A binder at this site on a DUF4377 domain-containing protein from Flavobacteriales faces a mixed surface. Aromatic rings, many on loops, lie among acidic and basic side chains, so the problem is to cover hydrophobic patches without leaving nearby charges buried and unpaired.

Target sequence: MKPFGKIDKMKALLATSLLFISLVSLSQVTTEKVISIGPTLSFQNYEHFKRLTLNSPDCRVEFLSDFNFEWGYDTKVLVKETKLSETLSDGTEYEYELIKVVSKTKVADSTQFNLTIDPQRYYYELEGYEAHMNNTLKQLDDSTYFYFDEVEIEVPEQLRETVKSMAPGKTSSIGRFEFVNTKRIKLLRLIN

Starting design, an 84-residue minibinder: MSEEKKEKAKVIFQTIDALIKLIKKKGKIPKTLKEHIEEFKEFLIEEGLSEEKANEVIEELKEELGEELIVNEVFDYLYKKLKE

Co-folded model of the target and the binder:
Amino acid sequence: MKPFGKIDKMKALLATSLLFISLVSLSQVTTEKVISIGPTLSFQNYEHFKRLTLNSPDCRVEFLSDFNFEWGYDTKVLVKETKLSETLSDGTEYEYELIKVVSKTKVADSTQFNLTIDPQRYYYELEGYEAHMNNTLKQLDDSTYFYFDEVEIEVPEQLRETVKSMAPGKTSSIGRFEFVNTKRIKLLRLIN
Amino acid sequence: MSEEKKEKAKVIFQTIDALIKLIKKKGKIPKTLKEHIEEFKEFLIEEGLSEEKANEVIEELKEELGEELIVNEVFDYLYKKLKE
Repeated sequence: MKPFGKIDKMKALLATSLLFISLVSLSQVTTEKVISIGPTLSFQNYEHFKRLTLNSPDCRVEFLSDFNFEWGYDTKVLVKETKLSETLSDGTEYEYELIKVVSKTKVADSTQFNLTIDPQRYYYELEGYEAHMNNTLKQLDDSTYFYFDEVEIEVPEQLRETVKSMAPGKTSSIGRFEFVNTKRIKLLRLIN
Repeated sequence: MSEEKKEKAKVIFQTIDALIKLIKKKGKIPKTLKEHIEEFKEFLIEEGLSEEKANEVIEELKEELGEELIVNEVFDYLYKKLKE
């Protein structure tokens, strides 16, 4: 004979619903999802420091531990998203942990993008310490700079003196760039 | 500028850079350092401090700012000390 009737199905449904509610509660704390990481870093001016950060159209992820960023690739990653019990000082409500890279898609070779070039590493100015504070552009050779310890910038001949004079200064500019490889970009022009 | 002031400034810049390394490694700007203090110490050493000096920096920060070491207050303190 069948086990219990309508009441047993109700208890099973209720228990299943409670299990789903518990799973949903855990999912509200932690979920796994695939997000896209854009093919360029973004310049971010935080209250106390400046940095090049990741960006995603799917969520606010500016840093991602153990992720090997590659210029020129739109990268899909599986992440664990954890809702924080308190909002962080910068407004962050979630933290992200890389589980794995799902796919990479190289963007078109002709793709251009803008990036802020700011020689000042720190937000604050201190007389006598300019070399420590204005060091985001570290010259590697006559045509190449290492910017914010993240990316090599190839500078065309016509812009070399301008960039060389900008590097120890305090004035930022917007550069128009194209990709060279996963760790190098080429400056096409400066925009006021 | 005296050699002592230059050395103090160098330690402060090394500490700021260690904080930024921690932030990048953790994948977030944490509210407090307390939960990450050993990793922060490792970054201080990576920046060039001896273990003894790294301990002194951490103890000074705790004494001045409390055991939680609120990250924004640590940055504010370090920049304040640079201006002194």

The structures and outcomes here are all computed, and only experiments could confirm them. Each step is compared with the reference, the best design up to that point, and its edits carry forward only if it becomes the new reference.

Q: Does the Y79F variant bind better or worse than the starting design?

A: Neither; predicted binding is about the same, and Tyr79 stays. In binder helix 4, Tyr79 hydrogen-bonds to the backbone of target His48 and rests against His48 and Tyr122. Phenylalanine lacks the hydroxyl and loses that bond, but lies against target Tyr122 and Tyr124, which may compensate.

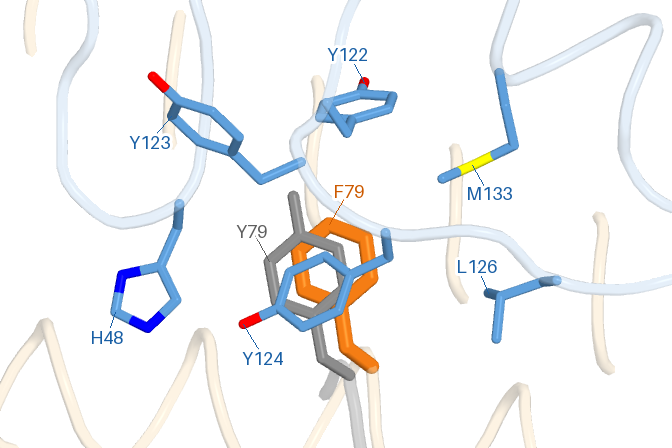
Y79F near target His48, Tyr122 and Tyr124, with the old side chain gray, the new one orange and target residues blue. The close-ups each come from a single predicted structure, whose polar contacts are dashed; the text follows the consensus of the predictions, so the two can differ.

Q: What is the expected binding outcome of I23R?

A: Probably greatly diminished binding. Ile23, in binder helix 1, nestles against target Phe49 and Phe63. The arginine variant cannot be placed reliably, but a charge plausibly suits this aromatic patch poorly.

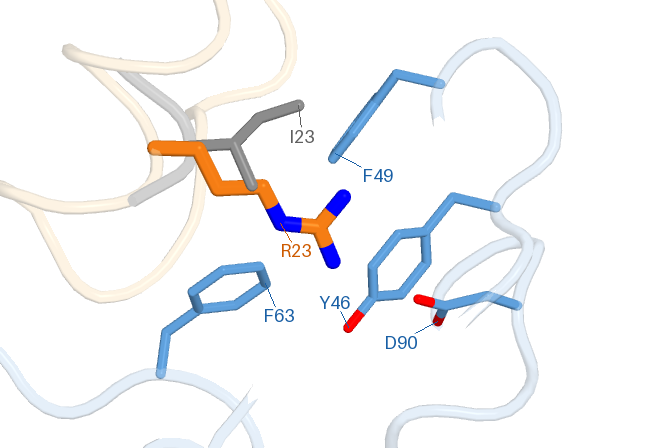
I23R beside target Phe49 and Phe63.

Q: If we make I29Y, do we lose affinity?

A: No, we are predicted to gain it, and this becomes the reference. The binder's loop residue Ile29 touches target Tyr46, Phe49 and Asp90; tyrosine meets Phe49, Ser89 and Asp90. A ring with a polar tip may suit this partly aromatic, partly polar surface. Binder Asp17 also gains a salt bridge to target Arg51.

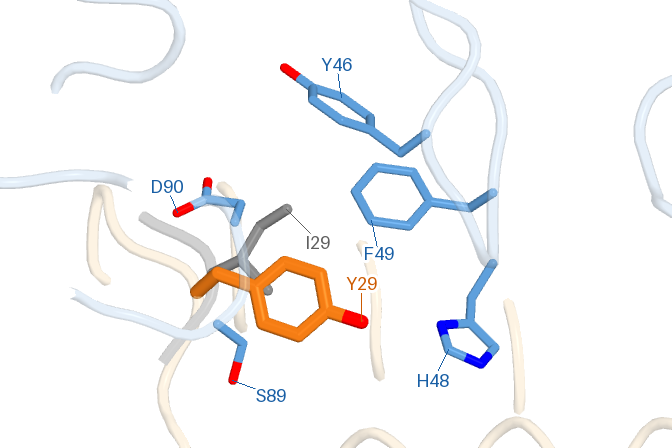
I29Y among target Tyr46, Phe49, Ser89 and Asp90.

Q: True or false: K10G+K24R+F75V+L82P makes a weaker binder.

A: True, it is predicted to be far weaker, with no dependable bound structure. In the reference, binder Lys10 contacts target Met133, Lys24 pairs with target Glu150, Phe75 covers target His48 and Phe49, and Leu82 meets target Tyr124. Glycine and proline can destabilize helices, and valine covers less than phenylalanine, but no single edit can be blamed.

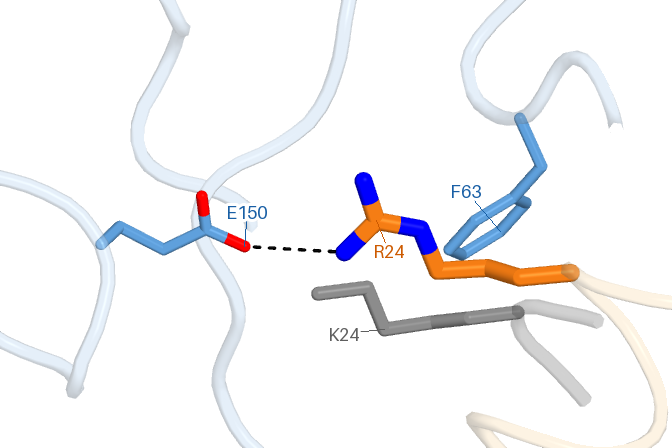
K24R with target Phe63 and Glu150.

Q: Rate K24H: helps, hurts, or neutral?

A: It hurts predicted binding. Lys24, in binder helix 1, lies along target Phe63 and forms a salt bridge with Glu150. The shorter, mostly neutral histidine trades both for contact with target Arg51, which loses its bridge to binder Asp17. These losses may together explain the drop.

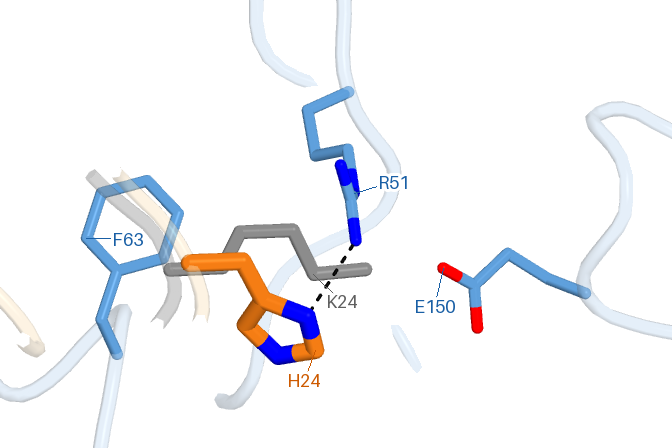
K24H amid target Arg51, Phe63 and Glu150.

Q: Does M1V+K10Q+K24N+Y79A weaken or strengthen the binder's grip?

A: It greatly weakens the modelled grip. Binder Val1 only grazes target Tyr129, and Gln10 lacks lysine's contact with target Met133. Asn24 exchanges target Phe63 and Glu150 for a hydrogen bond to Arg51, while binder Ala79 touches target Tyr124 but loses the His48 backbone bond. The individual costs cannot be separated.

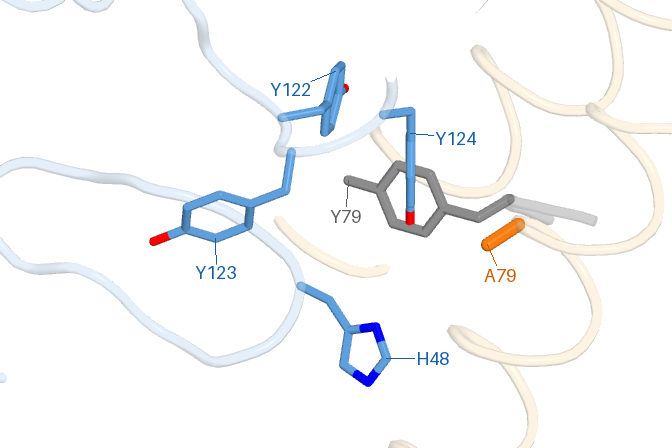
Y79A near target His48, Tyr123 and Tyr124.

Q: Does the K25T variant bind better or worse than the reference?

A: Neither; it is computed to be about the same, so Lys25 stays. Threonine at this helix 1 position keeps the backbone hydrogen bond to target Ser65 but gives up the salt bridge to Asp66. That bridge seems dispensable, although contacts also shift elsewhere.

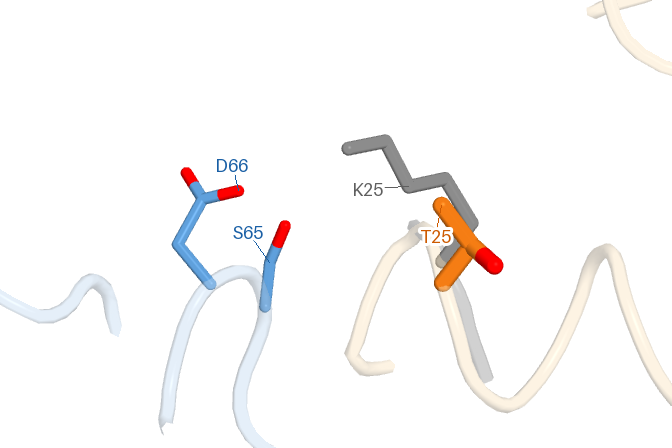
K25T beside target Ser65 and Asp66.

Q: What should we expect from Y79Q?

A: Probably much poorer binding. Glutamine keeps the bond to the target's His48 backbone and adds further hydrogen bonding to that residue, but loses tyrosine's contact with target Tyr123. Binder Asp17 and Asn72 also shed contacts. Since phenylalanine is tolerated earlier, losing the ring may matter in this sequence context.

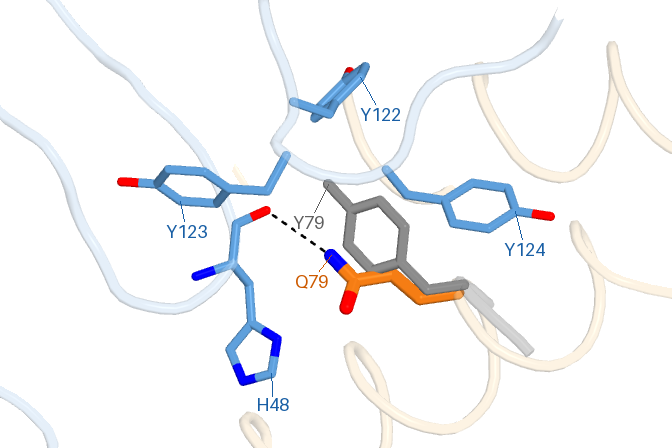
Y79Q with target His48, Tyr122 and Tyr123.

Q: Does making K28H cost affinity?

A: Yes, predicted affinity falls. The binder's loop residue Lys28 forms a salt bridge with target Glu95, whereas histidine simply leans on Leu88 and Glu95. A positive charge appears useful here.

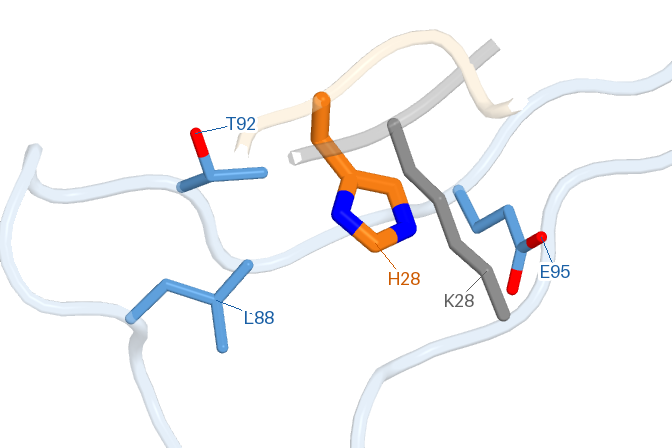
K28H near target Leu88 and Glu95.

Q: True or false: V11I+I16K+I20V+Y79E weakens binding.

A: False; predicted binding strengthens, and all four edits enter the reference. In binder helix 1, position 11 still has no lasting target contact, Lys16 keeps contact with target Tyr122, and Val20 still meets target Phe49 and Arg51. Binder Glu79 hydrogen-bonds to target His48 in place of tyrosine's bond to its backbone, so a ring is unnecessary in this combination. Binder Asp17 and Lys25 lose salt bridges, and the contacts do not clearly explain the gain or single out an edit.

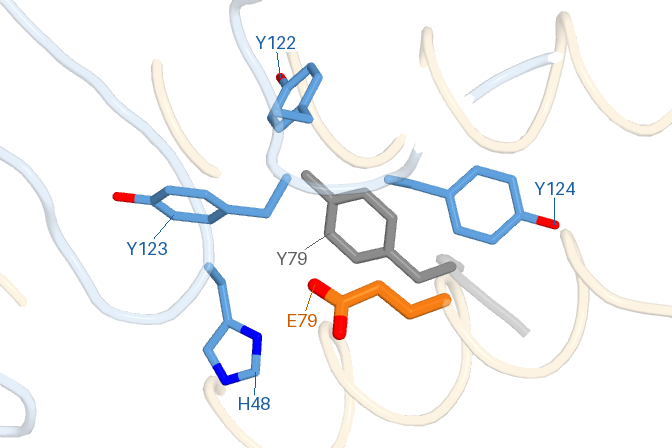
Y79E beside target His48, Tyr122 and Tyr123.

Q: Is F75I helpful, harmful, or neutral?

A: Very harmful to predicted binding. Phe75, in binder helix 4, presses against target His48 and Phe49, and the isoleucine variant yields no trustworthy arrangement. A smaller, branched side chain probably cannot replace the flat ring.

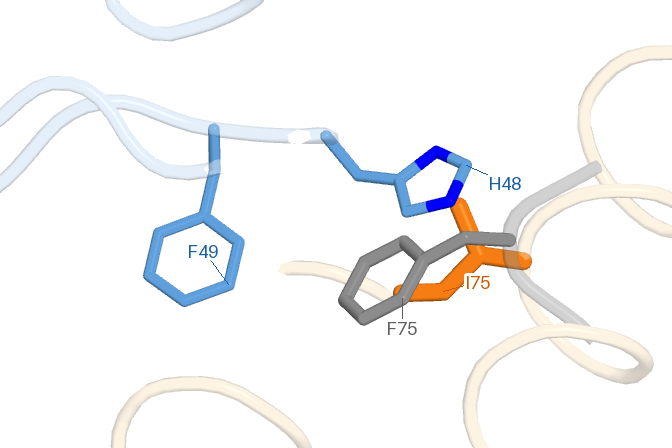
F75I with target His48 and Phe49.

Q: Does Y29W loosen or tighten the grip?

A: It loosens the predicted grip. In the current reference, binder Tyr29 touches target Tyr46, Phe49, Ser89 and Asp90, with a backbone-to-backbone hydrogen bond to Ser89. Tryptophan retains only the aromatic partners, perhaps because its bulk displaces the loop.

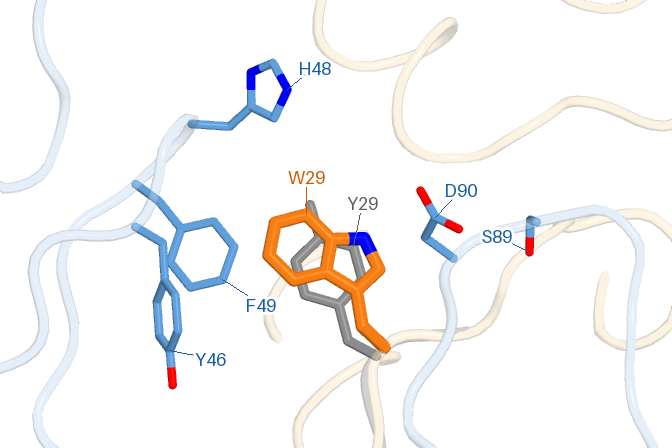
Y29W among target Tyr46, Phe49, Ser89 and Asp90.

Q: Would F13L+I23T+D76N+L82Y bind better or worse than the reference?

A: Far worse by prediction, with the binder's placement left uncertain. Beforehand, binder Phe13 sits against target Tyr122, Leu126, Met133 and Asn134, and binder Ile23 against target Phe49 and Phe63. Binder Asp76 only brushes target His48, while Leu82 meets target Tyr124 and Tyr129. Reduced hydrophobic coverage at 13 and 23 is a plausible cause, though neither edit is tested alone.

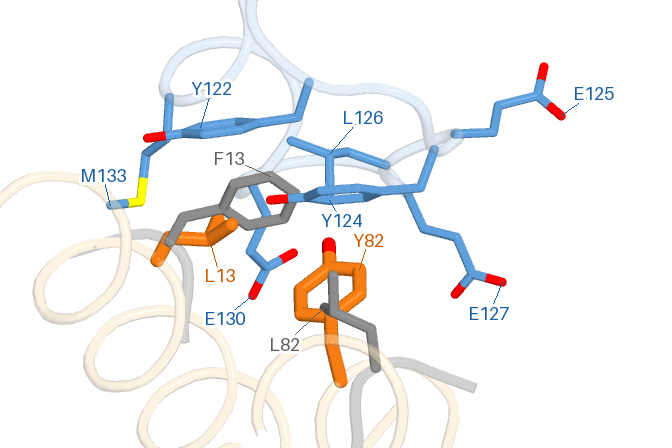
F13L+L82Y near target Tyr122, Tyr124, Leu126 and Met133.

Q: What is the expected effect of K26T?

A: Probably improved binding, and Thr26 joins the reference. Both lysine and threonine at this helix 1 position merely skim target Ser65. Binder Phe13 gains contact with target Glu130, and binder Leu82 leaves target Tyr129, but the contacts offer no clear explanation.

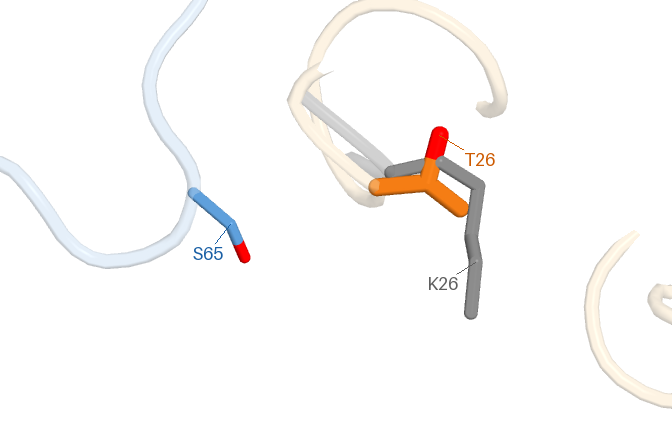
K26T beside target Ser65.

Q: If we make K24I, does affinity fall?

A: No, predicted affinity is roughly kept, and Lys24 stays. Lysine pairs with target Glu150 but now also sits near the positive Arg51. Isoleucine rests on target Arg51 and Phe63, so nonpolar contact and relief from repulsion may offset the lost salt bridge. Histidine, in the earlier step, misses Phe63.

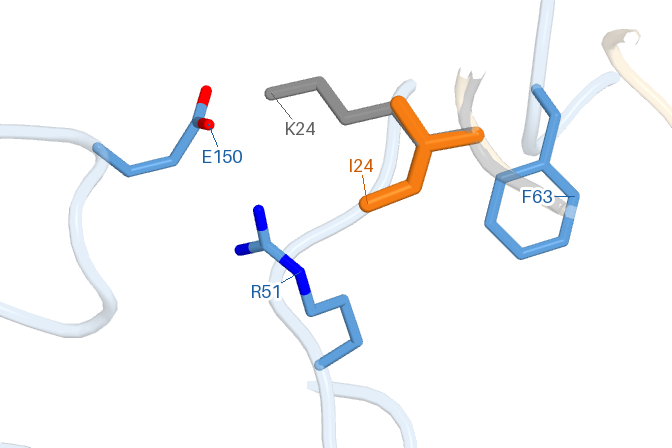
K24I amid target Arg51, Phe63 and Glu150.

Q: True or false: K5R+K6R+I23M+K28R gives a weaker binder.

A: True, it is modelled as much weaker. Binder position 5 remains marginal, Arg6 newly reaches target Tyr129 and Glu130, and Arg28 keeps the bridge to target Glu95 while touching Leu88. Binder Met23 holds target Phe49 but loses Phe63, and binder Tyr29 loses target Tyr46. Position 23 is a reasonable suspect, though this step does not isolate it.

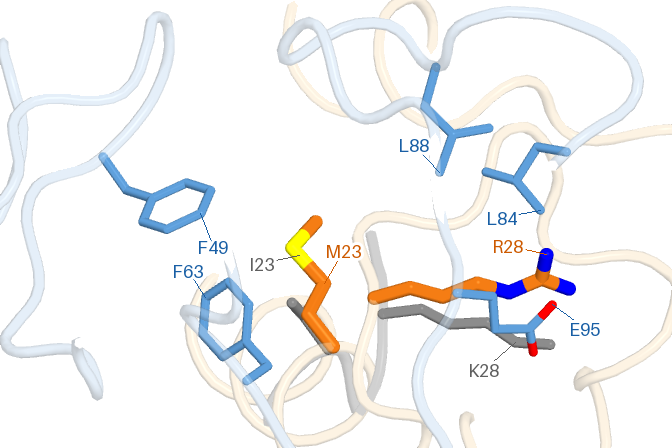
K28R+I23M with target Phe49, Phe63, Leu88 and Glu95.

The best design overall carries V11I+I16K+I20V+K26T+I29Y+Y79E. It is predicted to bind far better than the start, with a confidently modelled interface.

Final sequence: MSEEKKEKAKIIFQTKDALVKLIKKTGKYPKTLKEHIEEFKEFLIEEGLSEEKANEVIEELKEELGEELIVNEVFDYLEKKLKE

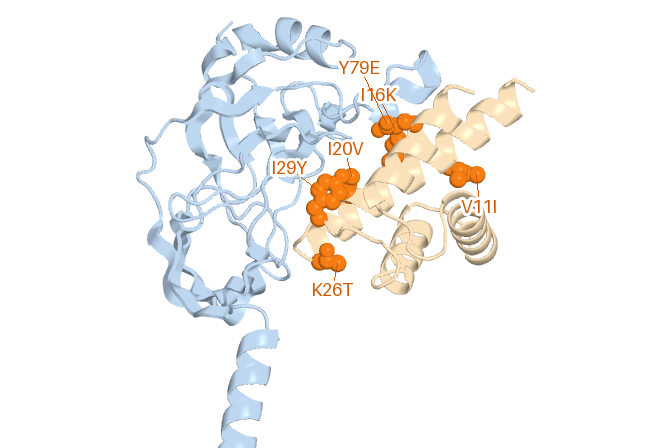
The final complex, with the target pale blue, the binder pale orange and side chains that differ from the start as orange spheres.

The predictions favor a binder that surrounds target Phe49 with well-fitted hydrophobic side chains: isoleucine at 23, also reaching target Phe63; phenylalanine at 75, also covering target His48; and tyrosine at 29, in preference to isoleucine or tryptophan. Binder Val20 adjoins this cluster, while Phe13, Lys16 and Asp17 engage target Tyr122, and binder Leu82 meets target Tyr124 and Leu126.

Among the polar positions, they favor lysine at 28, opposite target Glu95, and threonine at 26. Position 24 accepts lysine or isoleucine, and the charge at 25 appears optional. Position 79 accepts tyrosine or phenylalanine in the starting context, while glutamate is supported only alongside its companion edits. The predictions argue against arginine at 23, isoleucine at 75, histidine at 24 or 28, and an isolated switch from tyrosine to glutamine at 79, despite its extra hydrogen bonding.